Designing a minibinder against acylphosphatase

The target is an acylphosphatase from Gammaproteobacteria: MSKVCIIAWVYGRVQGVGFRYTTQYEAKRLGLTGYAKNLDDGSVEVVACGEEGQVEKLMQWLKSGGPRSARVERVLSEPHHPSGELTDFRIR

The starting binder is an 87-residue miniprotein: QKYKFSKSEAREFLREFEKIVKNPEDDDDDAVYFIALVTENSSVSIAEKALSLIEKLVNIYKKRGSKRIAELEKVLAEAREKLRKKQ

Co-folded model of the target and the binder:
Amino acid sequence: MSKVCIIAWVYGRVQGVGFRYTTQYEAKRLGLTGYAKNLDDGSVEVVACGEEGQVEKLMQWLKSGGPRSARVERVLSEPHHPSGELTDFRIR
Amino acid sequence: QKYKFSKSEAREFLREFEKIVKNPEDDDDDAVYFIALVTENSSVSIAEKALSLIEKLVNIYKKRGSKRIAELEKVLAEAREKLRKKQ
């Protein structure tokens, strides 16, 4: 079992439309820890840690567009090393 | 996408939202959108609790002078109508 972390930036109509909370719901269902945070440039930053296959499923879910109220235009991602332990999936 | 919550999942989200209502950050106003999904996709008893949390959050942001209050009141009105139709 390999545990990985990734950080992603989601662009589009993704702030103010419940996207962070739907991401939290999906991440918890997949057993992932991390967070979803609104950034000043209008993107949502998503850190997800857990089993590699489940992290990949979350990334595919983000690319597929999230909730009806959101419109995802682009997802950028890279490997991530969190500075502290992530024990839940939080809204920041 | 269609959301499917178990009763235990919905209650857990409601408990988290109760904590938010006690001291919401300015950008927590988009929680109103997700709580509205709980209203739409849950039993009447859970939907009634979810609606109560939307009402509290919208009132807090209204008192703070949120620039988004018109959007939030629209979400609240839609949630009220959806609950009425469940009953």
């Amino acid at each position: 079992m390999s545990k990985v972390c990734i950080i992603a930036w989601v662009y589009g109509r993704v702030q103010g439309v419940g996207f962070r909370y739907t991401t939290q719901y999906e991440a918890k269902r997949l057993g992932l820890t991390g967070y979803a945070k609104n950034l000043d440039d209008g993107s949502v930053e998503v850190v997800a840690c857990g089993e590699e296959g489940q992290v990949e499923k979350l990334m595919q879910w983000l690319k597929s567009g999230g909730p009806r109220s959101a419109r995802v235009e682009r997802v950028l991602s890279e490997p991530h090393h969190p500075s502290g332990e992530l024990t839940d999936f939080r809204i920041r | 996408q269609k959301y499917k919550f178990s009763k235990s999942e919905a209650r857990e989200f409601l408990r988290e939202f109760e904590k938010i209502v006690k001291n919401p950050e300015d950008d927590d106003d988009d929680a109103v959108y997700f709580i509205a999904l709980v209203t739409e996709n849950s039993s009447v008893s859970i939907a009634e609790k979810a609606l109560s949390l939307i009402e509290k959050l919208v009132n807090i942001y209204k008192k703070r002078g949120s620039k988004r209050i018109a959007e939030l009141e629209k979400v609240l009105a839609e949630a009220r109508e959806k609950l009425r139709k469940k009953q």

All structures and binding outcomes here come from computed models of the complex, and none was measured.

The first trial, Tyr3Val/Phe5Val, gives a poorer predicted binder than the starting design, which remains the incumbent. In the binder's opening loop, Tyr3 lies against the target's Thr22, Tyr25 and Pro67, and Phe5 against Tyr25. Both valines reach only Tyr25, so they are probably too short to cover this patch.

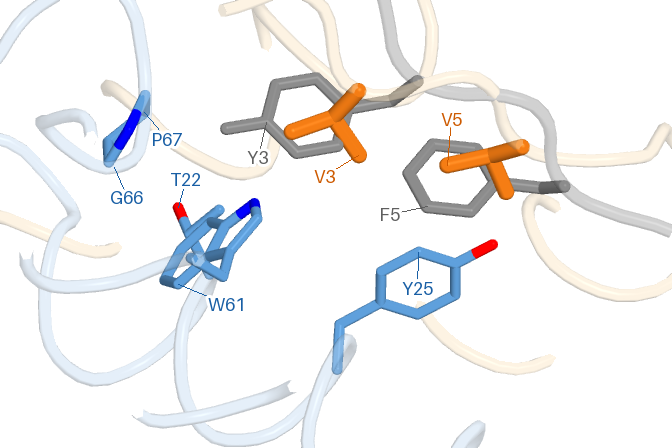
Tyr3Val/Phe5Val near target Thr22, Tyr25 and Pro67, with old side chains gray, new ones orange and target residues blue. The close-ups each come from a single predicted structure, whose polar contacts are dashed; the text goes by what most predictions agree on, which may be fewer bonds.

With Phe13Tyr/Tyr33Phe, the predicted effect is positive, and this design becomes the incumbent. Position 33, in the binder's second helix, keeps its contacts with the target's Gly16 and Val17 despite shedding a hydroxyl. In the first helix, Tyr13 only grazes target Gln24 and Tyr25, whereas Phe13 rested on Tyr25. The contacts do not explain the gain.

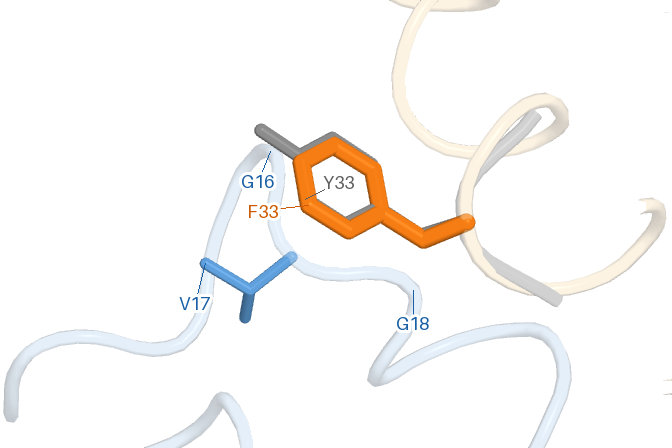
Tyr33Phe beside target Gly16, Val17 and Gly18.

Asp27Ser/Asp30Tyr scores far below the incumbent and is dropped. Both aspartates, in the second helix, formed salt bridges with the target's Arg20, and Asp30 also nestled against Gly16, Gly18 and Tyr21. The variant cannot be placed reliably on the target, plausibly because it removes the negative charges facing that arginine.

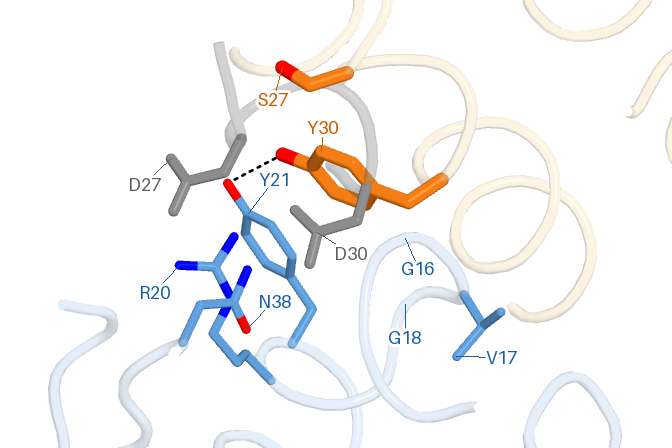
Asp30Tyr and Asp27Ser near target Gly16, Gly18, Arg20 and Tyr21.

Tyr3Gln/Phe33His is a much poorer predicted binder, so the incumbent stays. Gln3 loses the target's Tyr25 and only brushes Thr22. His33 keeps Val17 and trades packing on Gly16 for a hydrogen bond to its backbone. These positions may need nonpolar surface more than polar groups.

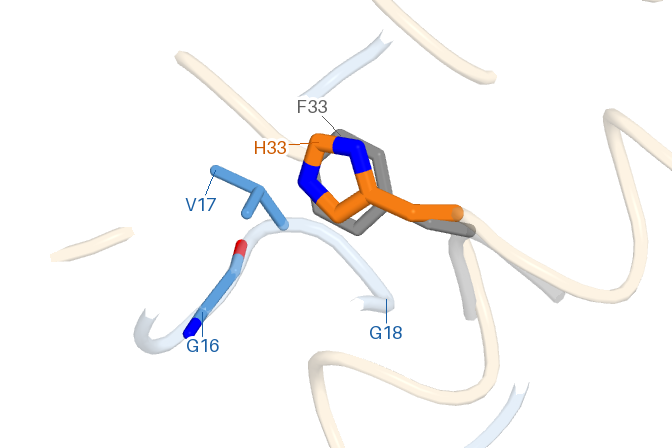
Phe33His next to target Gly16, Val17 and Gly18.

For Tyr13His/Arg68Tyr, the predicted effect is strongly negative, and neither replacement is kept. The binder's Arg68, in a loop, hydrogen-bonded to the backbone of target Gly16. Tyrosine still touches Gly16 but bonds to Gln15 instead. His13 settles against target Tyr25, while binder Lys4 loses its backbone hydrogen bond to that residue. The new contacts apparently fail to make up for the lost bonds.

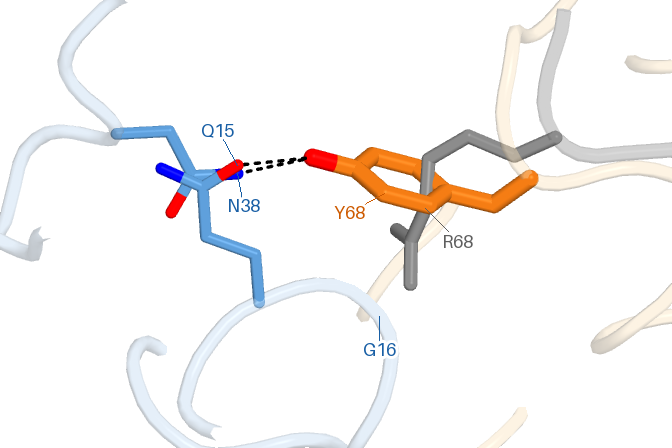
Arg68Tyr near target Gln15 and Gly16, with the old binder overlaid on the new pose.

Lys4Phe/Asp28Trp/Phe34Met scores far below the incumbent and is set aside. Phe34, in the second helix, spanned the target's Tyr21, Thr22 and Tyr25, but methionine holds only Tyr21. Phe4 keeps the backbone bond to Tyr25 and adds one to target Arg29, and Trp28 finds no lasting partner. Losing the broad ring at 34 is a likely contributor.

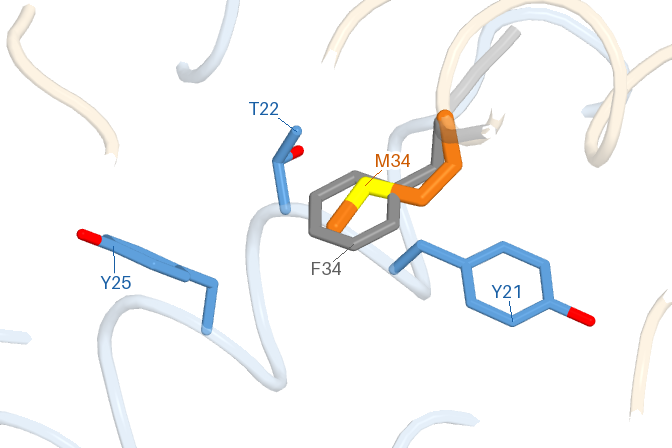
Phe34Met against target Tyr21, Thr22 and Tyr25.

Lys4Asn/Glu12Asn makes a far poorer predicted binder, with no dependable binding position, and is discarded. Lys4 bonded to the target's Tyr25 through its backbone, which asparagine could also do, and Glu12 in the first helix had no stable target contact. The cause is not evident from the interface.

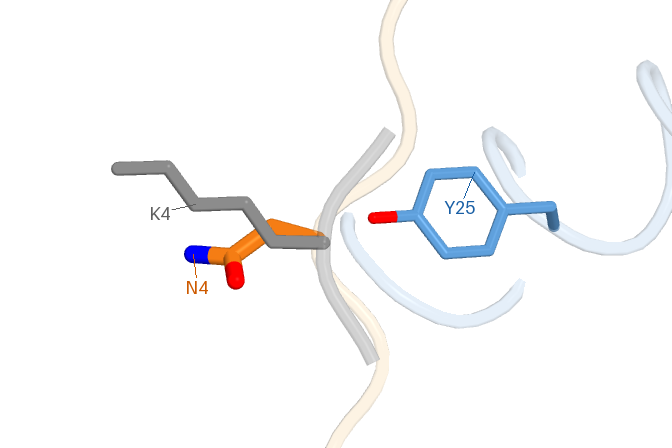
Lys4Asn beside target Tyr25.

The predicted effect of Asp28Ile/Arg68Ala is negative, leaving the incumbent in place. Binder Asp28 only skimmed target Arg20, and isoleucine makes no lasting contact. Alanine at 68 is too short to reach target Gly16. Binder Asp30 gains backbone bonds to Val17 and Gly18, but Asp27 loses its backbone bond to Arg20, and the exchange seems unfavorable.

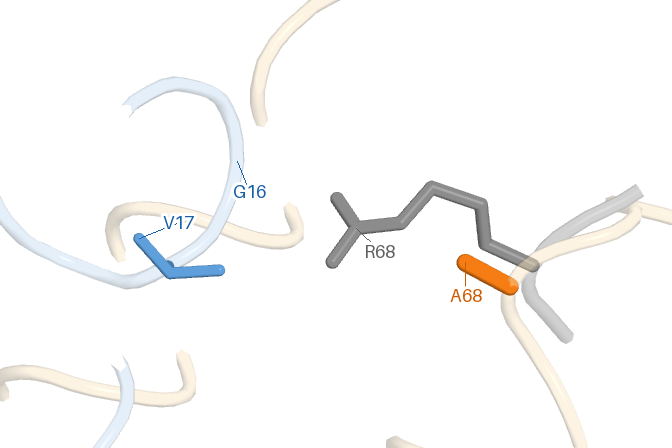
Arg68Ala near target Gly16 and Val17.

Ala10Gly/Glu16Gln scores above the incumbent and takes its place. Both positions are in the first helix, and neither held a steady target contact in the previous incumbent. Gly10 still has none, but the neutral amide of Gln16 hydrogen-bonds to target Gln24, and binder Ile20 comes to rest on Tyr21. These contacts may account for the gain, though neither replacement is tested alone.

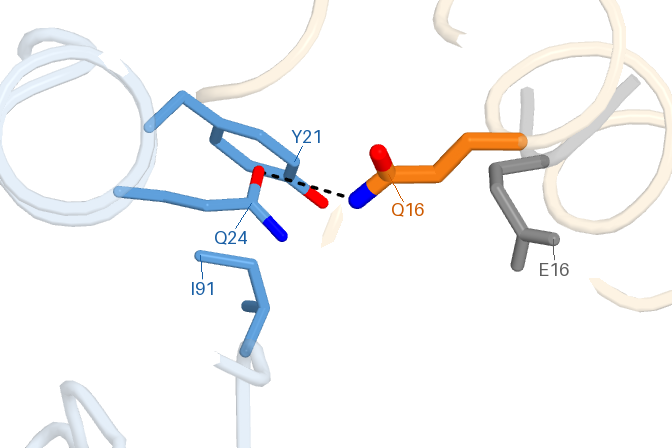
Glu16Gln among target Tyr21, Gln24 and Ile91.

Asp29Val/Glu78Tyr leaves predicted binding about level and is not adopted. Val29, in the second helix, lightly touches target Gly16, and Tyr78, in the fourth, grazes the target's Arg68. Binder Asp30 gains hydrogen bonds to the backbone of target Gly16, Val17 and Gly18, while Gln16 and Ile20 lose their new contacts. The gains and losses may cancel.

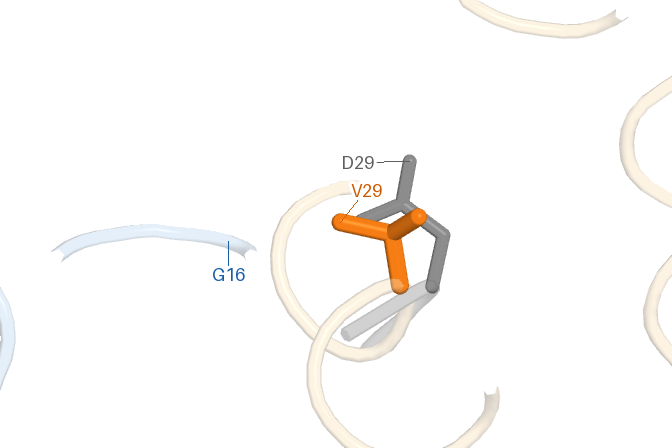
Asp29Val beside target Gly16.

Gln1Leu/Phe34Met is a poorer predicted binder, and the incumbent stands. At the start of the binder chain, leucine sits against target Trp61, which glutamine only brushed. Met34 again keeps the target's Tyr21 while giving up Thr22 and Tyr25, suggesting that a flexible chain cannot stand in for the flat ring.

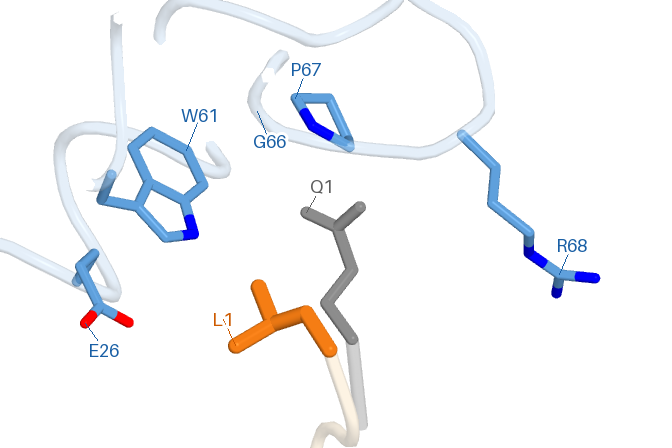
Gln1Leu near target Trp61, Pro67 and Arg68.

With Ile20Lys/Asp30Asn, the predicted effect is strongly negative, and the pair is rejected. The model no longer settles on a trustworthy complex. Lysine puts a charge where Ile20 offered a nonpolar surface to target Tyr21. Asparagine is about the size of Asp30 but cannot form its salt bridge with target Arg20. Either change could be responsible.

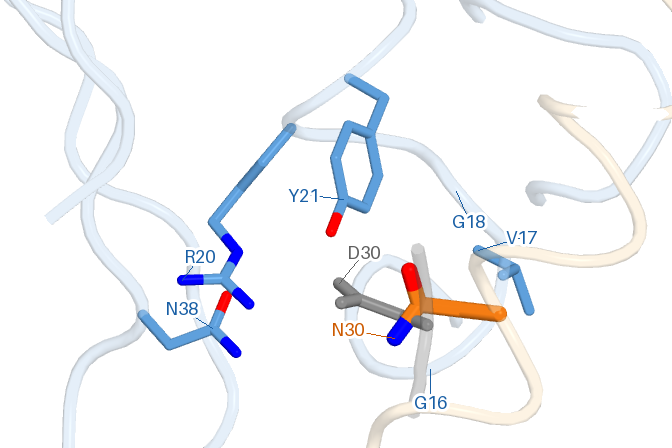
Asp30Asn near target Gly16, Gly18, Arg20 and Tyr21.

Ile35Leu/Lys74Ser/Glu78Tyr is a better predicted binder and becomes the incumbent. Position 35 is in the second helix and the others are in the fourth. None contacts the target steadily before or after, so any benefit is presumably indirect.

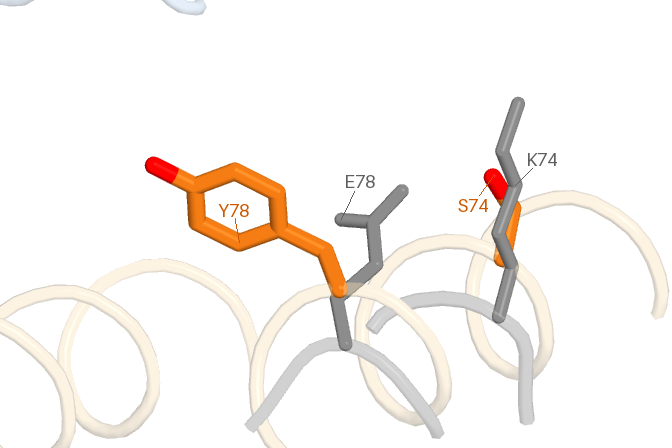
Glu78Tyr and Lys74Ser, with no target residue near enough to show.

Gln16Tyr/Leu37Ala scores far below the incumbent and is not carried forward. In this incumbent, Gln16 only skims the target's Tyr21, Gln24 and Ile91, and Leu37, in the second helix, brushes Thr22. The variant has no reliable placement. Such light contacts explain little, though crowding at 16 or a cavity at 37 is conceivable.

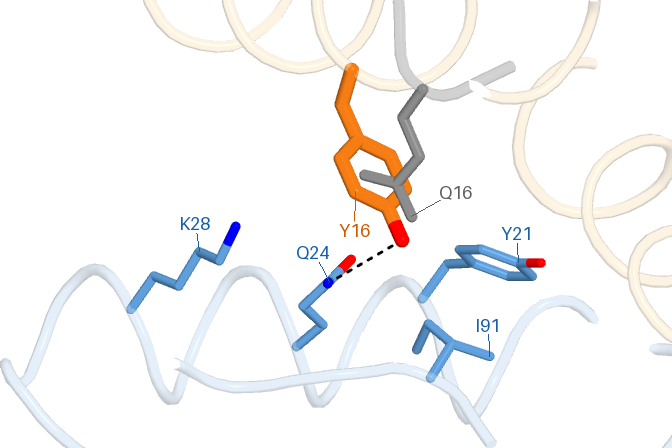
Gln16Tyr near target Tyr21, Gln24, Lys28 and Ile91.

Gln1Met/Phe34Tyr/Arg68Phe gives a much poorer predicted binder, with an uncertain position on the target, and is dropped. Gln1 had come to hydrogen-bond with target Trp61 and Ser64, and binder Arg68 bonded to the Gly16 backbone. Their nonpolar replacements cannot do the same. Tyr34 also brings a hydroxyl into the patch around target Tyr21, Thr22 and Tyr25, so the blame cannot be assigned.

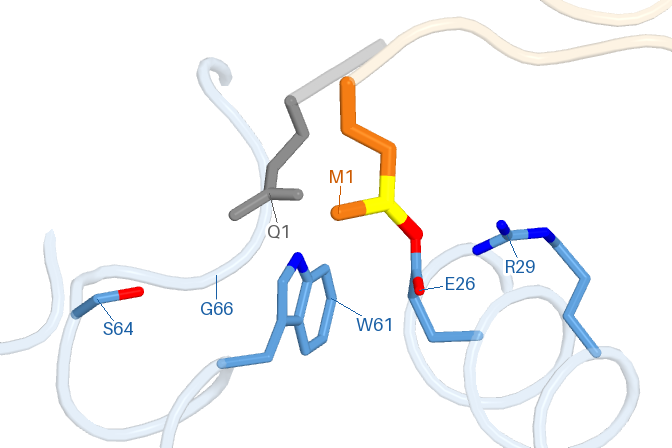
Gln1Met near target Trp61, Ser64 and Gly66.

The predicted effect of Tyr3Leu/Arg68Lys is strongly negative, so the incumbent is retained. Leu3 still meets the target's Thr22 and Tyr25, and Lys68 keeps the bond to Gly16 but stops packing against it. Elsewhere, binder Asp27 loses its backbone bond to target Arg20, while Asp28 and Asp30 gain polar contacts. These shifts do not readily explain so large a drop.

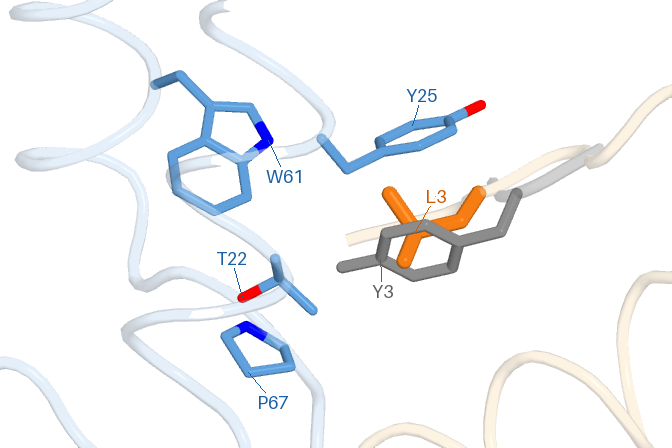
Tyr3Leu near target Thr22, Tyr25 and Pro67.

Tyr3Ile/Phe5Tyr/Glu71Pro scores far below the incumbent and is discarded. Ile3 keeps target Tyr25 but loses Thr22, while Tyr5 stays on Tyr25. Proline removes the salt bridge between Glu71 and target Arg13, and may also distort the binder's fourth helix.

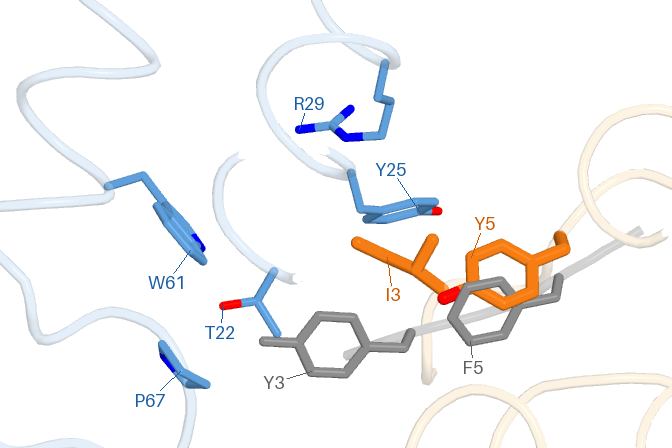
Tyr3Ile and Phe5Tyr near target Thr22, Tyr25 and Pro67.

With Asp29Val/Ala31Ile, the predicted effect is positive, and both replacements join the incumbent. Glancing contacts in the second helix become firm ones, with Val29 against target Gly16 and the larger Ile31 against Tyr21. Binder Asp30 gains hydrogen bonds to the backbone of Gly16, Val17 and Gly18, although it stops packing on Val17 and binder Arg68 stops packing on Gly16. Val29 came with the same Asp30 bonds in the earlier, level trial, which hints that Ile31 matters, but the surrounding sequence differs too.

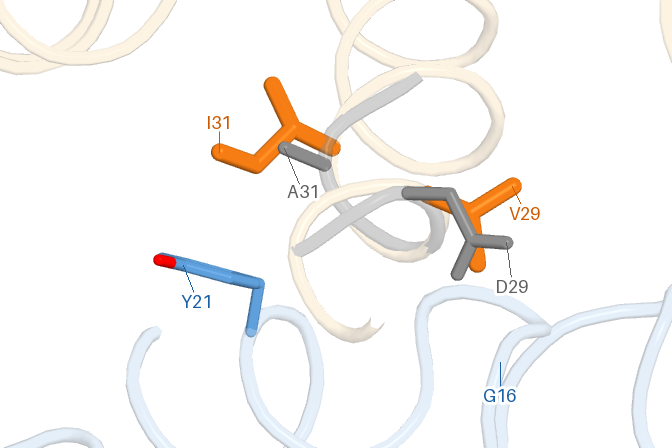
Ala31Ile and Asp29Val against target Gly16 and Tyr21.

This design is the best overall, with a confidently modelled interface and far better predicted binding than the start. It carries Ala10Gly, Phe13Tyr, Glu16Gln, Asp29Val, Ala31Ile, Tyr33Phe, Ile35Leu, Lys74Ser and Glu78Tyr.

Its sequence is: QKYKFSKSEGREYLRQFEKIVKNPEDDDVDIVFFLALVTENSSVSIAEKALSLIEKLVNIYKKRGSKRIAELESVLAYAREKLRKKQ

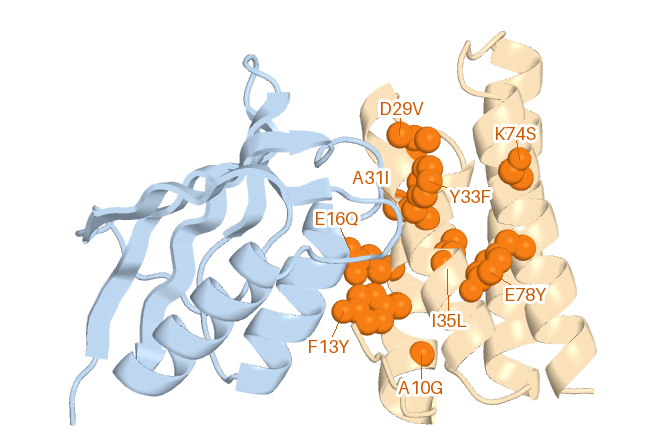
The whole final complex, with the target pale blue, the binder pale orange and side chains that differ from the start as orange spheres.

The predictions favor a binder that covers the target's Tyr21, Thr22 and Tyr25 with large, mostly aromatic side chains. Binder Tyr3, Phe5 and Phe34 do this, with Phe17 and Ile31 adding nonpolar contact at Tyr21. The target's loop from Gly16 to Gly18 is best met by nonpolar Val29 and Phe33, together with hydrogen bonds from Asp30 and binder Arg68. Acidic residues suit the target's arginines, with Asp30 and Asp27 facing Arg20 and Glu71 facing Arg13.

The models argue against smaller or non-aromatic residues at binder positions 3 and 34, against removing the charge at 30, and against replacing Arg68, even with lysine. Proline at 71 and lysine at 20 also look risky. Because every trial combines replacements, the firmest of these inferences concern Tyr3, Asp30, Phe34 and Arg68, where repeated changes always accompany poorer predicted binding.